User: The target is hydrogenase maturation factor HypA from an Omnitrophica bacterium.

Target sequence: MHEFSIIDSMLLQIQDLIDTHQLAGVSEIAIEAGELRQVIPEILEFAFVQSIQGTGLEGARLCISQCEAQARCRTCGQTYRPAVADFTCPACRVANADILTGDQIILISITARETAPQDITT

Starting nanobody: QVQLVESGGGSVQAGGSLRLSCAASGYTFGISAMGWFRQAPGKEREGVAALIRRGGRTYYADSVKGRFTVSLDNAKNTVYLQMNSLKPEDTALYYCAALRRTPLGPNTPRLDIYWGQGTQVTVSA

Computed backbone of the complex, before any changes:
């Protein structure tokens, strides 16, 4: 299971965004997890809270949204919800499809209570 | 407040077994997961094993799969770690942890983590 590795990777992205936009007082982080990734939300939460202790993110909440998978058959163009182990098109009965969504884990948003200090010379 | 008390650490030779216990006391409402972390000298703390209270699903680090077993006694709020086929690289300070999940709104839970004091496990060649 890769929930800890997922969180480590996401925290690198989050820190990069914090640095780039000079965010302060981060209160919430929202992520989307596609159902094909088969992550366990409680383990993801465990990994998140453990990893942010002692950092500037301590106390931030984690919002996990899950999304349904969608596939498009390359043969007939029908969209459908694939099974994790079976991508067969229900109309054509061929396993030849593009995954449209549901195979990703992405950072949706960072909520900060304050912006970085303005560049105003005193 | 949740207090976590670990026991069962010690020294063994490679190939040996140990069983760690962690009893949770205090306000345990909302504890959604319990588990074990470890930290060896000069290394980052890593997740070892965890158990989700609802449904009893388990997580194991790849390095311990097939050797370690996590279990929970819900009536006693006690999580166990059975460690078999121990290796010198399993030497670390082992921490019990508990995750409380408090719903504040849709998909925005408050998450709190509680730690035990740690129990030393030492595996000699």
């Amino acid at each position: 299971m890769h929930e800890f590795s997922i969180i480590d990777s996401m925290l690198l992205q989050i820190q990069d965004l914090i640095d780039t936009h000079q965010l302060a007082g981060v209160s919430e982080i929202a992520i989307e997890a596609g159902e094909l990734r088969q992550v366990i939300p409680e383990i993801l939460e465990f990994a998140f809270v453990q990893s942010i202790q002692g950092t500037g993110l301590e106390g931030a909440r984690l919002c996990i949204s899950q999304c349904e998978a969608q596939a498009r058959c390359r043969t007939c163009g029908q969209t459908y919800r694939p099974a994790v182990a079976d991508f067969t098109c229900p109309a054509c009965r061929v396993a030849n499809a593009d995954i449209l969504t549901g195979d990703q884990i992405i950072l949706i948003s960072i909520t900060a209570r304050e912006t970085a200090p303005q560049d105003i010379t005193t | 407040q949740v207090q976590l008390v670990e026991s069962g650490g010690g020294s063994v030779q490679a190939g040996g077994s140990l069983r760690l216990s962690c009893a949770a006391s205090g306000y345990t409402f909302g504890i959604s997961a319990m588990g074990w972390f470890r930290q060896a000298p000069g290394k980052e703390r890593e997740g070892v094993a965890a158990l989700i209270r609802r449904g009893g699903r388990t997580y194991y680090a790849d390095s311990v799969k097939g050797r370690f077993t996590v279990s929970l006694d819900n009536a006693k709020n006690t999580v166990y770690l059975q460690m078999n086929s121990l290796k010198p690289e399993d030497t670390a300070l082992y921490y019990c942890a508990a995750l409380r999940r408090t719903p504040l709104g849709p998909n925005t839970p408050r998450l709190d983590i509680y730690w035990g004091q740690g129990t030393q496990v030492t595996v000699s060649a």

The structures and binding effects here are model predictions, so experiments might show something different.

The first variant makes the binder substitutions N107K, L111Y and I113D in CDR3, numbering sequentially along each chain. What happens?

Advisor: Originally, N107 grazes target L62 and C63, L111 rests against target E45 and V49, and I113 contacts target F46, V49, Q50 and Q53. Predicted affinity decreases sharply, and the binder has no reliable placement. Putting aspartate against a largely hydrophobic helix surface may be costly, but the three effects cannot be separated.

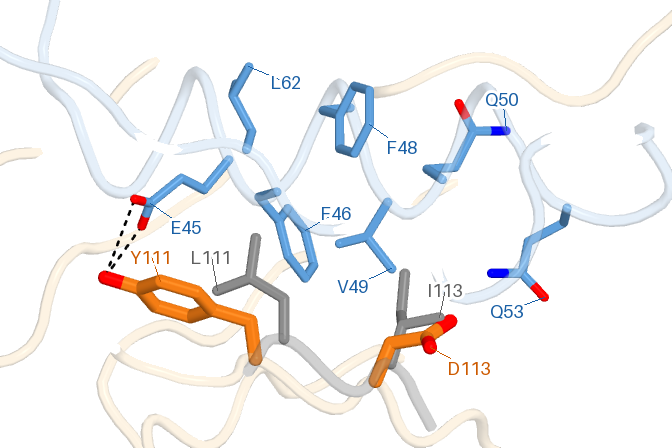
Binder I113D and L111Y near target E45, F46, V49 and Q50, with old side chains in gray, new ones in orange and target residues in blue. Dashes in these pictures mark polar contacts in a single prediction; the text follows the consensus of the predictions, so the two can differ.

User: Back on the starting design, what about R57M, R101I and N107D?

Advisor: R57 in CDR2 touches target I40, R101 in CDR3 forms a salt bridge with target E45, and N107 brushes target L62 and C63. The modelled interaction gets weaker. The new contacts are uncertain, though isoleucine cannot keep the salt bridge, which may contribute.

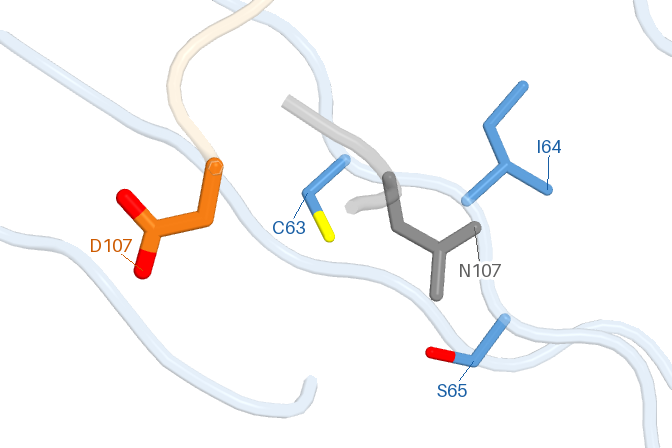
Binder N107D, overlaid on the earlier pose, near target C63, I64 and S65.

User: How does Y59L fare?

Advisor: Y59 in CDR2 lies against target F4 and I43. Predicted affinity stays about the same, so the substitution is not kept. Leucine contacts target I40 and I43, while binder A50 loses its contact with target F46. One set of hydrophobic contacts seems to replace another of similar value.

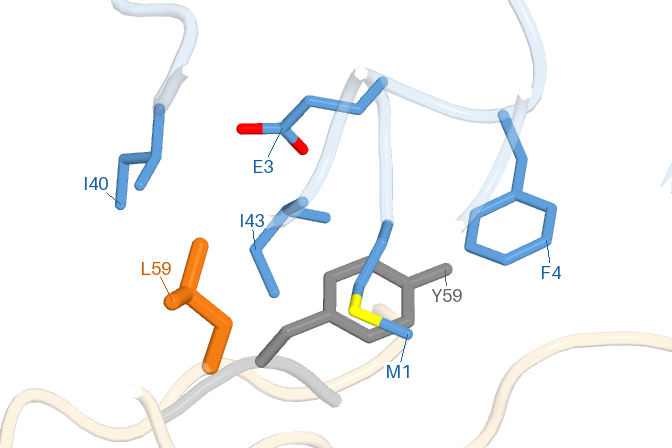
Binder Y59L beside target F4, I40 and I43.

User: What does L111R do?

Advisor: It replaces the leucine touching target E45 and V49, and the variant is expected to be a much weaker binder. No dependable pose emerges. Arginine could in principle pair with target E45, but that apparently does not make up for losing a hydrophobic side chain here.

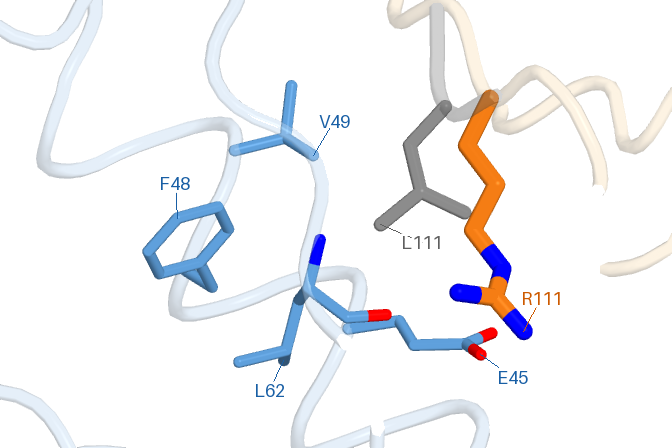
Binder L111R, placed on the earlier pose, near target E45, F48 and V49.

User: And G35L, A98S and L111F together?

Advisor: G35 in CDR1 and A98 in CDR3 each make marginal contact with target F46, while L111 meets target E45 and V49. Predicted affinity decreases, and the binding geometry is unresolved. All three residues grow, so crowding is possible, but this variant cannot show which substitution matters.

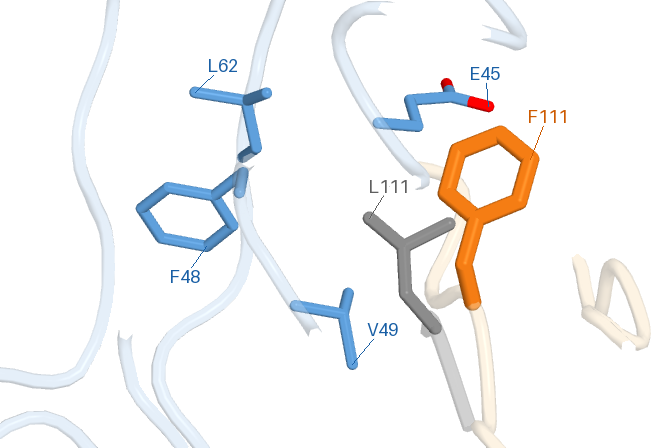
Binder L111F, superimposed on the earlier pose, near target E45, F48, V49 and L62.

User: What about L111H?

Advisor: Again the leucine against target E45 and V49 is replaced. The modelled interaction gets far weaker, with no trustworthy set of new contacts. Histidine is considerably more polar than leucine, which suggests, as arginine does, that this position prefers a nonpolar side chain.

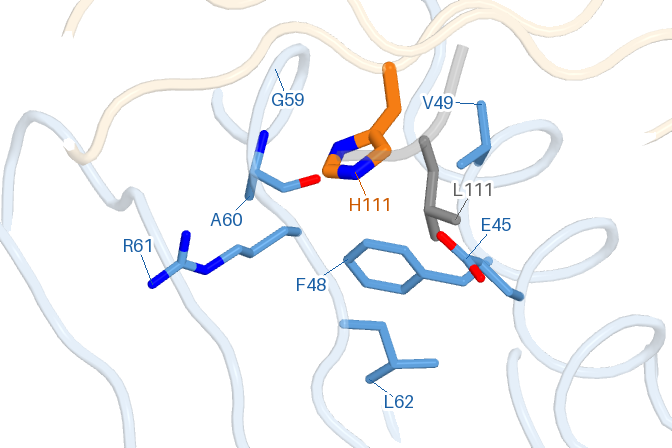
Binder L111H with target E45, V49, R61 and L62.

User: How does N107R compare?

Advisor: N107 only skims target L62 and C63. Predicted affinity is essentially unchanged, and the starting sequence remains the best design so far. The arginine finds no stable partner, although neighboring binder T108 gains a contact with target R61. The side chain at 107 probably contributes little.

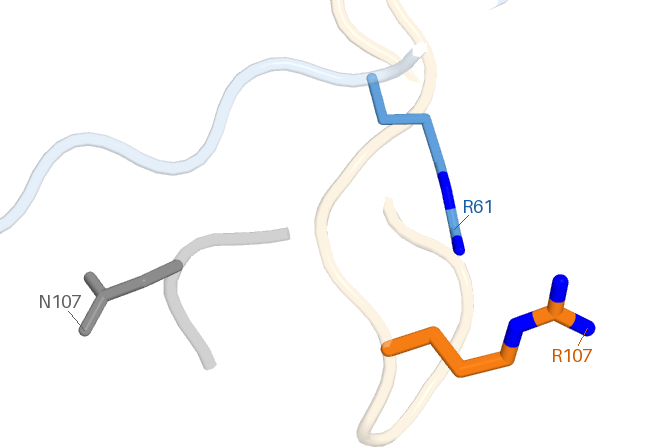
Binder N107R near target R61, with the old binder overlaid on the new pose.

User: What happens with L111F alone?

Advisor: The leucine it replaces contacts target E45 and V49. Predicted affinity increases, making this the best design so far. The binder shifts, and F111 sits against target P41, E42 and E45. In CDR1, S32 and A33 now touch target E42, with S32 forming a hydrogen bond. In exchange, binder F37 loses target F4, binder A97 loses target F46, and the salt bridge from binder R101 to target E45 breaks.

The broad, nonpolar ring plausibly suits the proline and the carbon portions of the glutamates. Since L111F helps alone, its earlier showing alongside G35L and A98S points to one or both of those partners, at least in that combination.

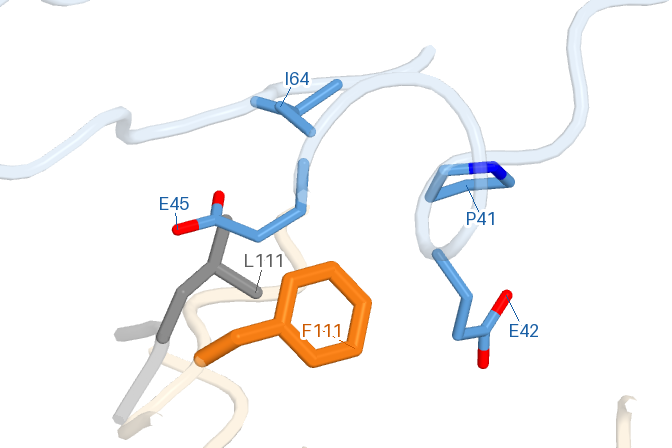
Binder L111F beside target P41, E42, E45 and I64, with the old binder overlaid on the new pose.

User: With F111 carried forward, what does D112N do?

Advisor: In this design, D112 in CDR3 forms a salt bridge with target R61. The modelled interaction becomes much weaker, and the binder cannot be placed with confidence. Asparagine is about the same size but neutral, so the lost negative charge is the likely cause.

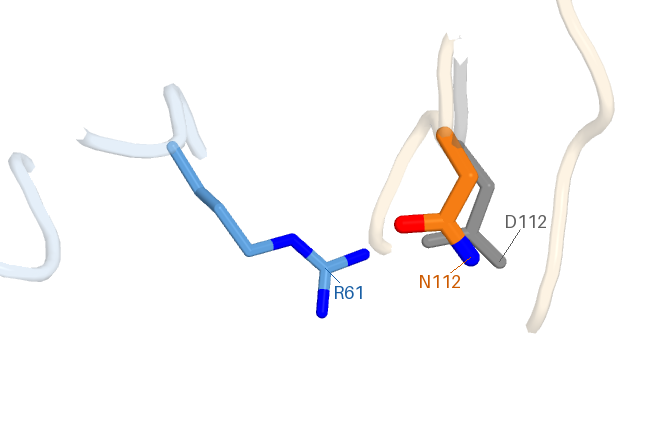
Binder D112N, laid over the earlier pose, near target R61.

User: And R110K?

Advisor: R110 in CDR3 lies against target R61, although both are positively charged. There is a large decrease in predicted affinity, and no clear pose. Lysine keeps the charge, so charge alone does not explain this. The flat guanidinium groups of two arginines can stack, an arrangement that lysine may fail to replace.

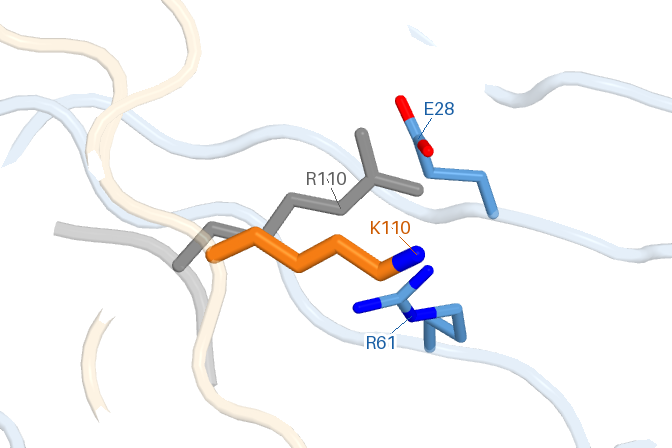
Binder R110K, set on the earlier pose, near target E28 and R61.

User: How about D112S?

Advisor: This also replaces the aspartate paired with target R61. The variant is expected to be a far weaker binder, and its contacts are uncertain. Two different neutral, polar residues now give the same result, supporting the inference that the charge pair matters.

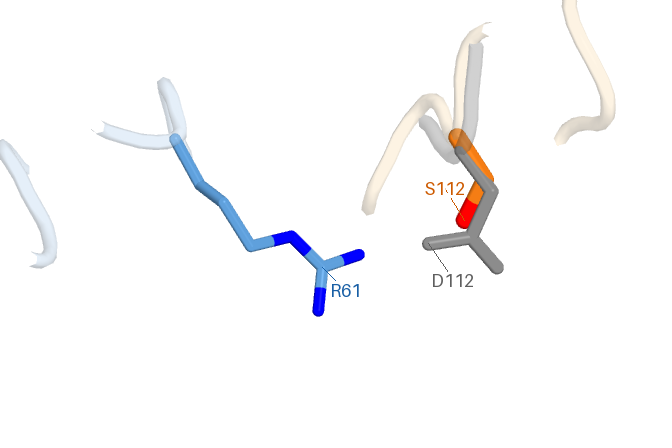
Binder D112S, overlaid on the earlier pose, beside target R61.

User: What comes of combining A33F, L99N and R110S?

Advisor: A33 touches target E42, L99 in CDR3 nestles against target E42, E45 and F46, and R110 contacts target R61. Predicted affinity decreases steeply, leaving no reliable pose. Added bulk at 33, polarity at 99 and the missing arginine at 110 are all plausible causes, and none is isolated here.

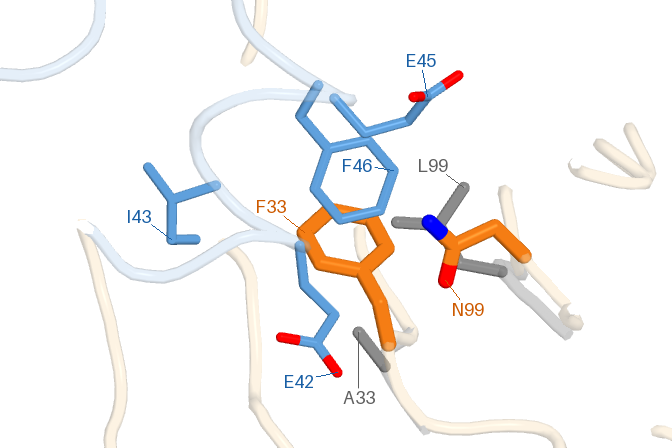
Binder L99N and A33F, placed on the earlier pose, near target E42, I43, E45 and F46.

User: What does S32T do?

Advisor: S32 sits against target E42 and hydrogen bonds to it. The modelled interaction gets much weaker, and the new geometry is unresolved. Threonine keeps a hydroxyl, so the contacts offer no direct explanation. Its extra methyl group might crowd the site or turn the hydroxyl away.

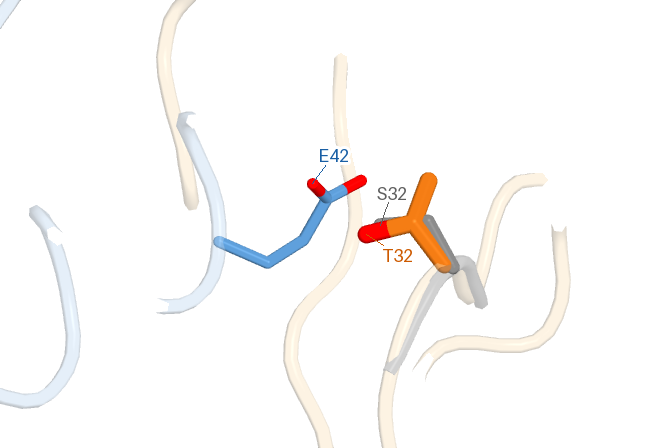
Binder S32T, superimposed on the earlier pose, beside target E42.

User: And F111E?

Advisor: The F111 ring rests on target P41, E42 and E45. A much weaker binder is expected, with no convincing placement. Glutamate removes the nonpolar ring and brings a negative charge near two target glutamates, so lost packing and repulsion probably both contribute.

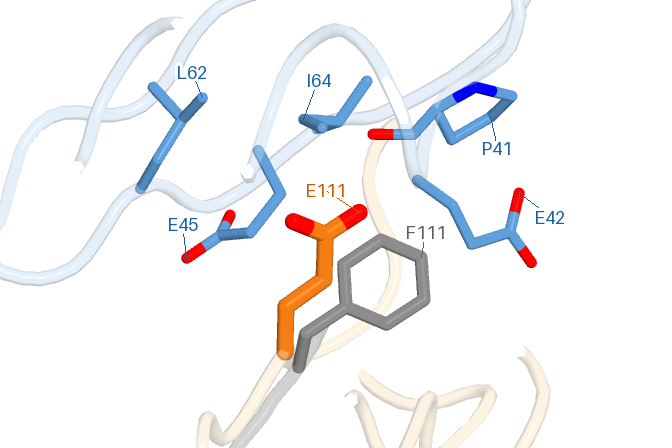
Binder F111E, laid over the earlier pose, near target P41, E42 and E45.

User: How does L99F fare?

Advisor: L99 fits against target E42, E45 and F46. Predicted affinity decreases greatly, and no firm contacts can be assigned. Because phenylalanine is also hydrophobic, size or shape is the likelier problem: a rigid ring may not fit the space that leucine occupies.

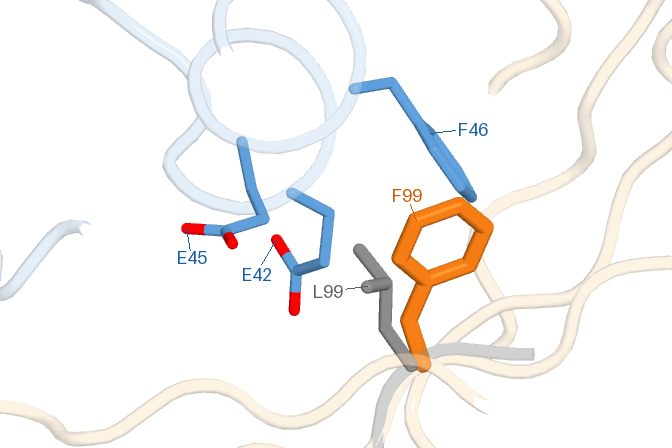
Binder L99F, set on the earlier pose, near target E42, E45 and F46.

User: What about R57I, L104I and P109Y together?

Advisor: R57 contacts target I40. In CDR3, L104 just reaches target C63, while P109 touches target P41 and shares a backbone hydrogen bond with target I64. The modelled interaction gets much stronger, and all three substitutions join F111 in the best design so far.

I57 keeps the contact with target I40, and I104 settles against target C63. Y109 retains the backbone bond but not the contact with target P41. Elsewhere, binder R101 gains a salt bridge with target E42, binder T108 a hydrogen bond to target S65, and binder F111 a contact with target I64. The isoleucines may suit their nonpolar partners, and CDR3 may sit better along the target strand, but no single substitution can take the credit.

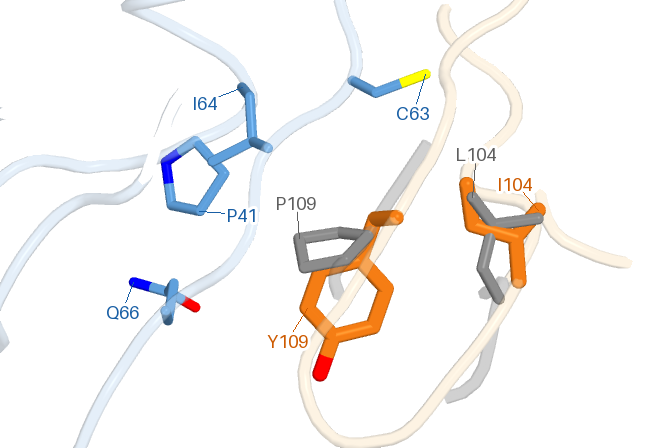
Binder P109Y and L104I near target P41, C63, I64 and Q66.

User: From there, what do A33Q, I52L and I57T do?

Advisor: A33 touches target E42, I52 in CDR2 contacts target I40, E42 and I43, and I57 meets target I40. Predicted affinity decreases sharply. The binder adopts a different pose, where Q33 and L52 touch target H21, Q33 also hydrogen bonds to it, and T57 has no consistent partner. Together, the substitutions probably spoil the fit around target I40 and E42.

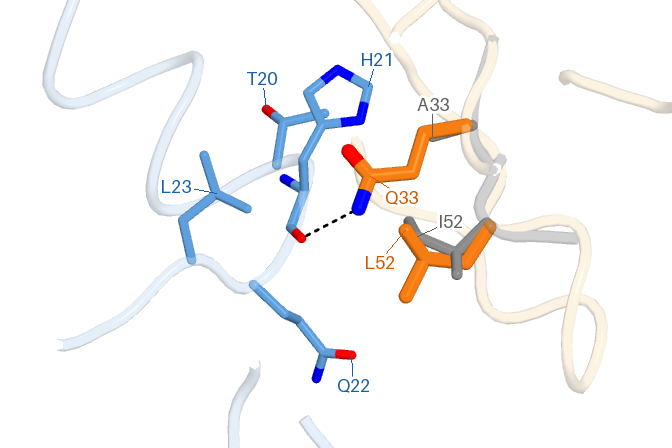
Binder I52L and A33Q near target T20, H21 and Q22, with the old binder overlaid on the new pose.

User: Which design is best overall?

Advisor: The one carrying R57I, L104I, P109Y and L111F, which is expected to be a much stronger binder than the start. Its interface is predicted with confidence.

Final sequence: QVQLVESGGGSVQAGGSLRLSCAASGYTFGISAMGWFRQAPGKEREGVAALIRRGGITYYADSVKGRFTVSLDNAKNTVYLQMNSLKPEDTALYYCAALRRTPIGPNTYRFDIYWGQGTQVTVSA

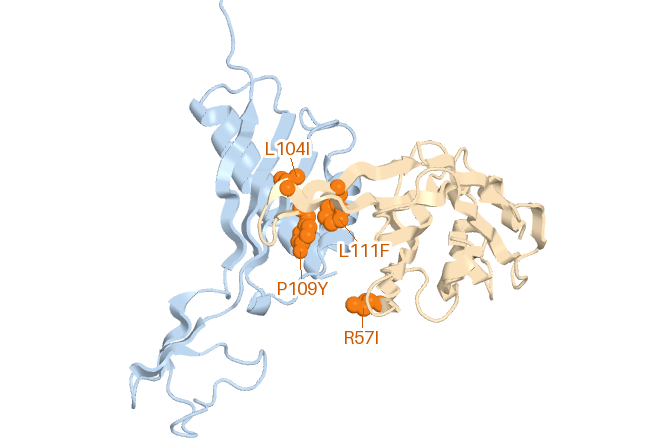
The whole final complex, with the target in pale blue, the binder in pale orange and side chains that differ from the start as orange spheres.

User: What does this target want from a binder?

Advisor: The predictions favor closely fitted hydrophobic side chains along the target surface from I40 to V49. Binder I52 and I57 cover target I40, binder L99, I113 and framework F37 meet target F46, and binder F111 spans the start of the helix and target I64. Phenylalanine is the best residue tried at 111, whereas leucine is preferred over it at 99. Target E42 takes a hydrogen bond from the small binder S32 and a salt bridge from binder R101.

They also favor CDR3 running along the target strand, with backbone hydrogen bonds from binder N107 to target Q66 and from binder Y109 to target I64. Near target R61, the binder does best with arginine at 110 and aspartate at 112, although the evidence for the D112 salt bridge comes from an intermediate design.

The predictions argue against charged or polar residues at binder position 111, neutralizing 112, lysine at 110, and extra bulk at 32 or 99. Keeping 33 small and 113 hydrophobic also looks prudent, though that rests only on combined substitutions.